# Editing a minibinder against ribosomal protein uL24

An arginine in a short loop between strands marked the centre of this site on the bacterial large ribosomal subunit protein uL24. More arginines lay nearby, alongside a hydrophobic patch. The starting design, a 79-residue minibinder, met this surface with its first and third helices.

Target sequence: MAGLKRIRKNDEVIVIAGRDRGKRGRVTLVDAERNRVVIEGVNLVKRHTKPNPQKQVQGGIVEQEAAIHASNVMLVDPVSGKRTRVGMRTESDGRKVRVSRRKDGGVIDK

Starting binder sequence: SDEAEVERLEAKSSTAQIDILDLLFAGRLDEALREAQALVREFERDVRDARGKPRMQRDLEEILAEIERLEQMVREAMQ

All structures and binding changes described here were predicted by computation, and none was measured. Each design added one edit to the best binder so far, called the reference. Edited positions always belong to the binder.

## p.Val74Ile

This edit enlarged Val74 in helix 3, which had no stable contact with the target. Modelled in the complex, the variant was seemingly a weaker binder. It could not be placed reliably, and the contacts offered no explanation.

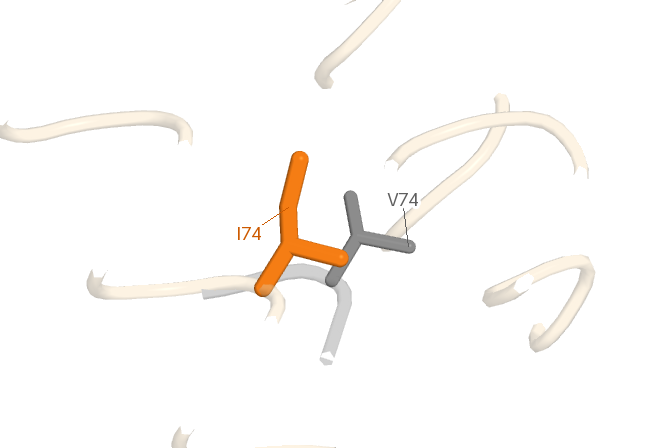
The p.Val74Ile site, with the old side chain gray and the new one orange; target residues, blue in close-ups, were too distant to draw. Only one of the repeated predictions is pictured each time, with dashes for its possible hydrogen bonds; the text goes by what most predictions agree on, which may be fewer bonds.

## p.Ile18Glu

Ile18 in helix 1, which rested against target Thr84, Arg85, Arg101 and Arg102, became glutamate. Against the reference, this design ranked lower for predicted binding. No dependable binding arrangement emerged. Despite the positive charges nearby, the position probably needed a nonpolar side chain to cover the arginines' hydrocarbon stems.

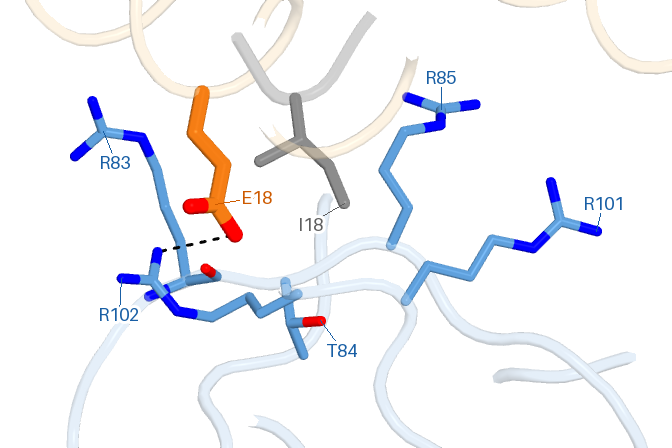
The p.Ile18Glu edit with target Arg83, Thr84, Arg85, Arg101 and Arg102.

## p.Phe25Glu

Glutamate replaced Phe25 in helix 1, whose ring lay against target Ile16, Arg21 and Arg83. The edit was predicted to be roughly affinity-neutral and was not kept. The binder shifted: Glu25 formed a salt bridge with target Arg83, binder Asp22 lost its own bridge to that residue, and binder Glu66 settled against target Arg85. The gains may simply have offset the losses.

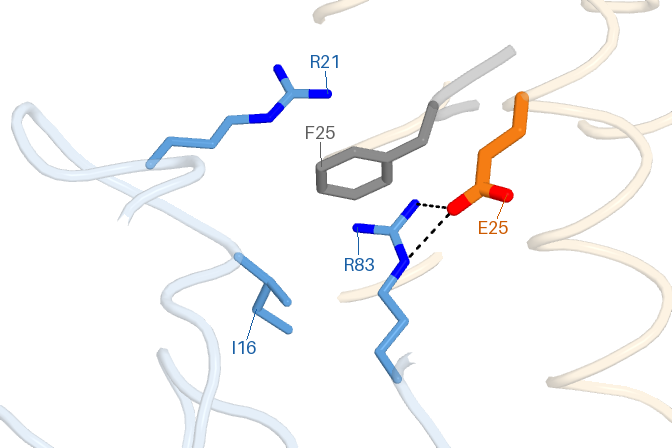
The p.Phe25Glu edit with target Ile16, Arg21 and Arg83.

## p.Arg69Ser

Arg69 in helix 3, hydrogen-bonded to target Asn72, was shortened to serine. The modelled variant appeared to bind more weakly. Its placement on the target was uncertain; serine was perhaps too short to reach this part of the site.

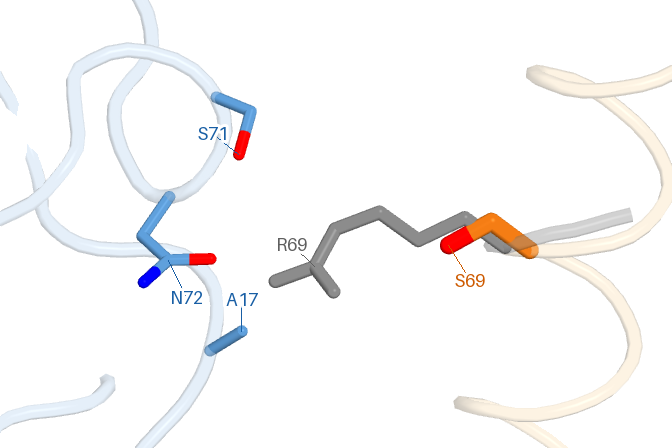
The p.Arg69Ser edit with target Ala17, Ser71 and Asn72.

## p.Gln72Ala

Alanine replaced Gln72, a helix 3 residue with no persistent target contact. The design ranked about level with the reference for predicted binding and was set aside. Alanine found no partner either, suggesting that this position contributed little to the interface.

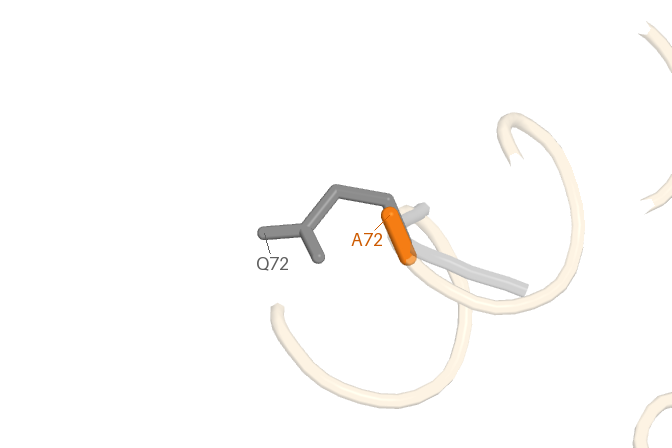
The p.Gln72Ala edit, with no target residue near enough to draw.

## p.Ile63Gln

Ile63 in helix 3, which only grazed target Met1, became glutamine. The edit was computed to reduce affinity, and the complex was poorly defined. So faint a contact hardly explained the loss, although a polar side chain may have disturbed packing between the binder's own helices.

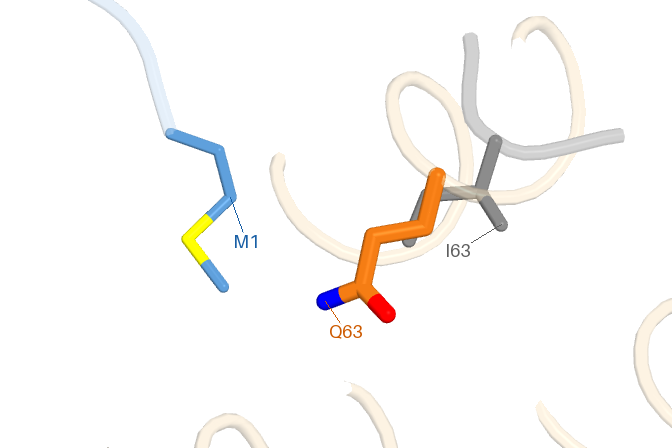
The p.Ile63Gln edit with target Met1.

## p.Ser14Asp

Aspartate replaced Ser14 in helix 1, which sat against target Arg85 and Arg101. In the modelled complex, the variant was seemingly a far stronger binder, and it became the reference.

Asp14 stayed close against those arginines and added salt bridges to them. Binder Glu10 meanwhile moved its salt bridge from target Arg101 to Lys5. The likely benefit was a negative charge placed where positive side chains already converged, without sacrificing the existing packing.

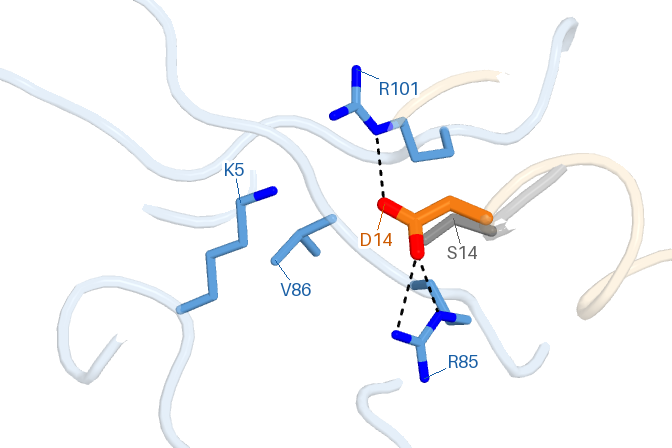
The p.Ser14Asp edit with target Lys5, Arg85, Val86 and Arg101.

## p.Leu21Val

Leu21 in helix 1, which touched target Ile16 and Met74 in the new reference, was trimmed to valine. This design ranked far higher for predicted binding and became the reference, carrying Asp14 with it.

Val21 kept the same hydrophobic partners. Elsewhere, binder Ala11 met target Arg101, binder Thr15 hydrogen-bonded to that arginine's backbone, and binder Phe25 reached target Ile14. These gains on either side of the edit suggested that a smaller side chain let the whole helix seat more closely.

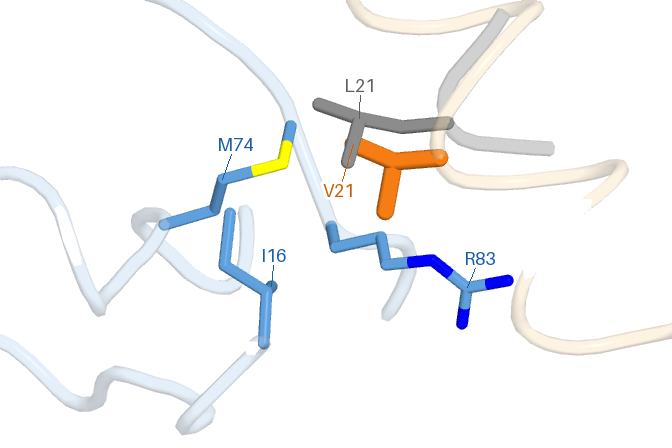
The p.Leu21Val edit with target Ile16, Met74 and Arg83.

## p.Phe25Gln

Phe25, by now covering target Ile14, Ile16, Arg21, Gly22 and Arg83, became glutamine. The edit was predicted to lower affinity. Gln25 hydrogen-bonded to the backbone of target Ile16 and still touched Arg21 and Arg83. Although other contacts appeared, binder Ala11 and Thr15 lost their hold on target Arg101, and binder Met73 left target Ile16. The new hydrogen bond apparently could not replace the ring's broad coverage.

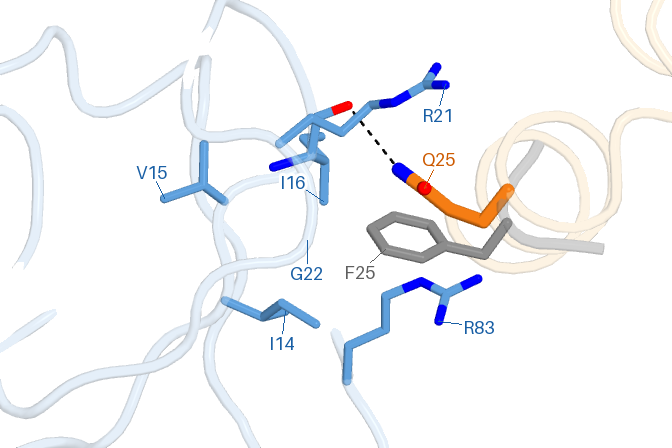
The p.Phe25Gln edit with target Ile14, Ile16, Arg21, Gly22 and Arg83.

## p.Arg69His

Histidine replaced Arg69, which in this reference merely brushed target Ser71. The modelled variant seemed no different as a binder and was not adopted. The new ring leaned on target Ser71 and hydrogen-bonded to it and to Asn72. Histidine may have had the reach that serine lacked, but polar contacts compete with water and often bring little net gain.

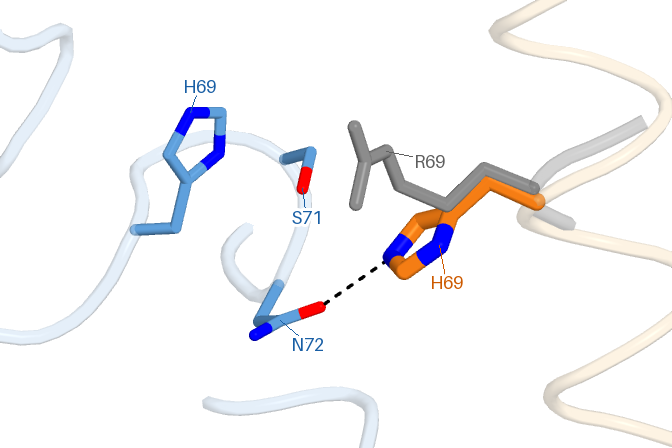
The binder's p.Arg69His edit with the target's own His69, Ser71 and Asn72.

## p.Phe25Tyr

This edit added a hydroxyl to Phe25, the ring spanning target Ile14, Ile16, Arg21, Gly22 and Arg83. The design fell below the reference for predicted binding. Tyr25 retained only target Arg83, which binder Val21 now also touched, while binder Glu66 gained a salt bridge with target Lys5. The hydroxyl's bulk or polarity probably kept the ring off the hydrophobic patch.

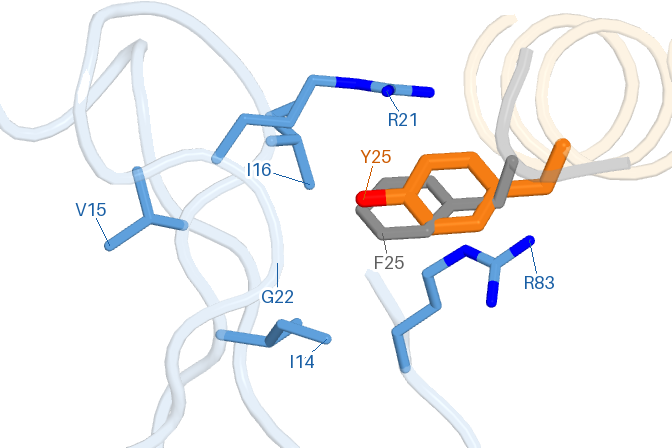
The p.Phe25Tyr edit with target Ile14, Ile16, Arg21, Gly22 and Arg83.

## p.Thr15Gln

Thr15 in helix 1, hydrogen-bonded to the backbone of target Arg101, became glutamine. Computed affinity was essentially unchanged, and the reference stood. Gln15 made only glancing contact with that arginine, so the hydrogen bond seemed dispensable.

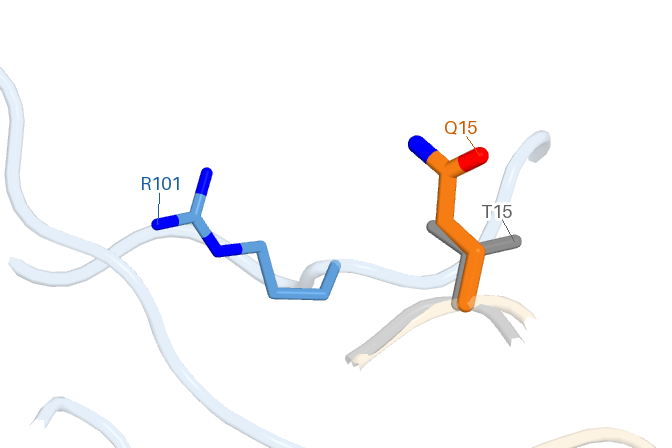
The p.Thr15Gln edit with target Arg101.

## p.Thr15Ala

Alanine removed the hydroxyl from Thr15, the partner of the target's Arg101 backbone. The modelled variant appeared to bind about as well and was not retained. Ala15 scarcely reached target Arg101, which gained a salt bridge from binder Glu7. With longer and shorter side chains alike tolerated, position 15 probably carried little of the interface.

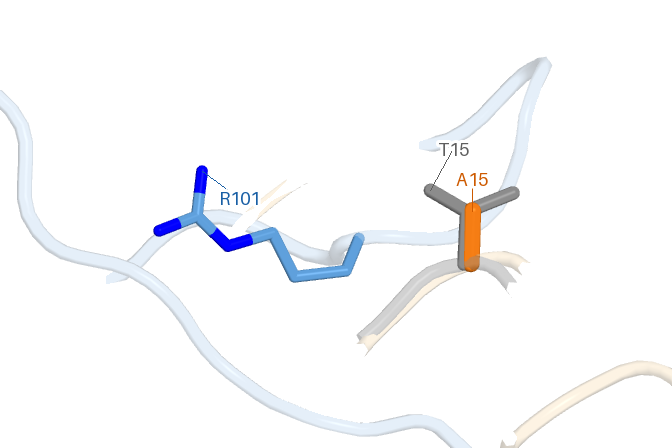
The p.Thr15Ala edit with target Arg101.

## p.Glu10Asp

Glu10 in helix 1, salt-bridged to target Arg6 in this reference, was shortened to aspartate. The design ranked about equally for predicted binding, leaving the reference in place. Asp10 paired with target Arg101 instead, as did binder Glu7. The acidic residues at this end of the helix appeared to exchange partners at little cost.

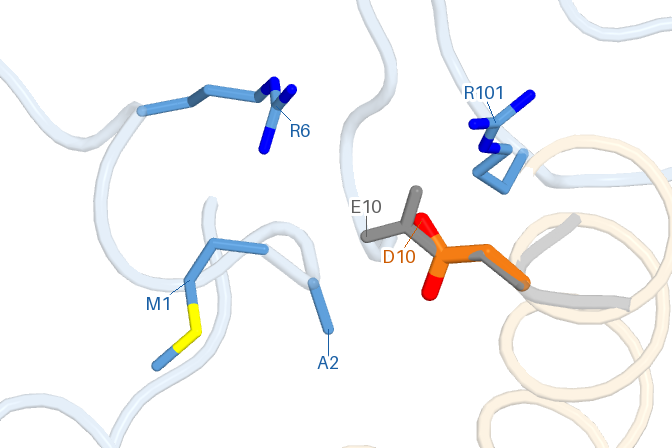
The p.Glu10Asp edit with target Met1, Ala2, Arg6 and Arg101.

## p.Asp22Gln

Glutamine replaced Asp22 in helix 1, which formed salt bridges with target Arg83 and Arg102. The edit was predicted to reduce affinity sharply. The binder no longer had a well-defined position on the target. A longer, neutral amide cannot reproduce that charge pairing, which had probably anchored the helix.

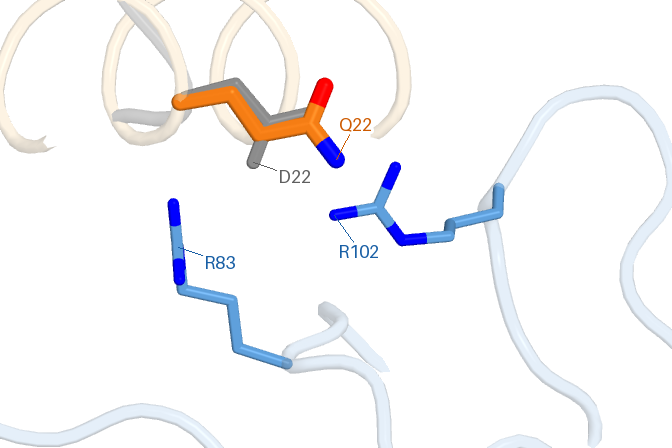
The p.Asp22Gln variant laid onto the earlier design's pose, with target Arg83 and Arg102.

## p.Glu10Ala

This edit swapped Glu10, the salt-bridge partner of target Arg6, for uncharged alanine. Modelled with the target, the variant seemed much the same as a binder and was not carried forward. Ala10 had no lasting target contact, while binder Glu7 paired with target Arg101. Either the original bridge mattered little or the new one compensated.

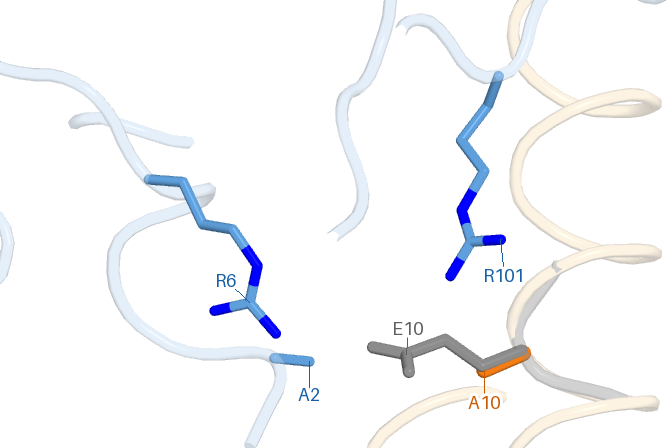
The p.Glu10Ala edit with target Ala2, Arg6 and Arg101.

## p.Val21Trp

Tryptophan replaced Val21, which nestled against target Ile16 and Met74. Compared with the reference, the design ranked far lower for predicted binding. Trp21 kept those partners, but binder Ala11 and Thr15 lost their contacts with target Arg101, and binder Phe25 lost target Ile14. These were the very contacts that had arrived with valine, suggesting that the bulky ring propped the helix away from the surface.

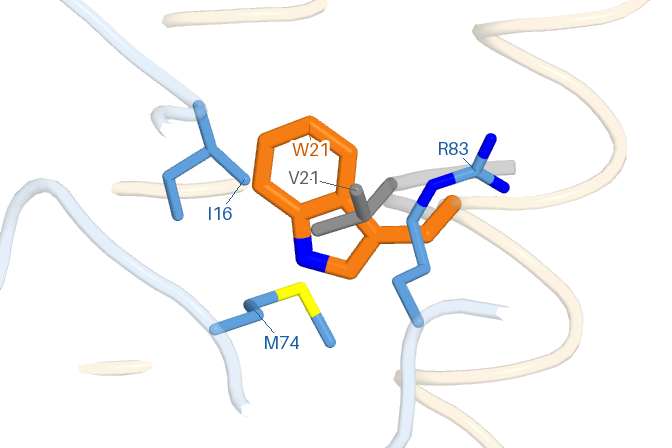
The p.Val21Trp edit with target Ile16, Met74 and Arg83.

## The final design: p.Ser14Asp and p.Leu21Val

The best design carried p.Ser14Asp and p.Leu21Val. It ranked far above the start for predicted binding, and its interface was modelled with confidence.

Final binder sequence: SDEAEVERLEAKSDTAQIDIVDLLFAGRLDEALREAQALVREFERDVRDARGKPRMQRDLEEILAEIERLEQMVREAMQ

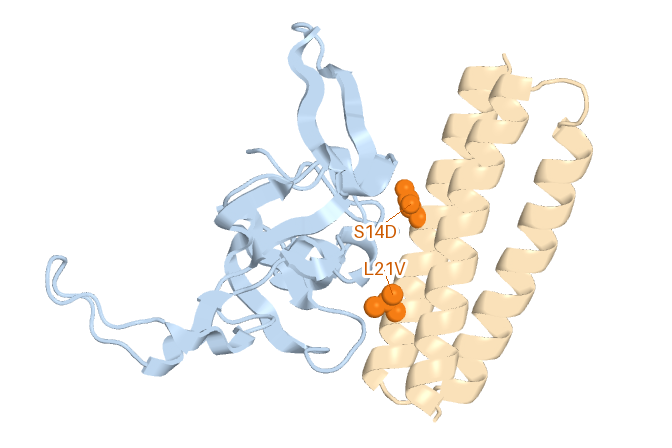
The whole final complex, with the target pale blue, the binder pale orange and the side chains that differ from the start as orange spheres.

## What the predictions favored

The predictions favored a binder whose first helix set short acidic side chains among the target's arginines: Asp14 with target Arg85 and Arg101, and Asp22 with target Arg83 and Arg102. Between them, position 18 was better served by nonpolar isoleucine than by another acid. At the hydrophobic patch around target Ile14, Ile16 and Met74, they favored compact valine at binder position 21 and phenylalanine at 25.

Binder Gln17 and Glu66 also engaged target Arg85, and binder Met73 lay against target Ile16 and Ala17, but these residues were never edited. Binder positions 10, 15 and 72 tolerated the replacements tried, and position 69 accepted histidine.

The changes to avoid, by prediction, were above all neutralizing Asp22 and adding bulk at position 21. Glutamate at 18, glutamine or tyrosine at 25, and serine at 69 were also unfavorable; glutamate at 25 only broke even, in the starting design. The edits at binder Ile63 and Val74 lowered predicted binding too, so having little contact with the target did not make a position safe to change.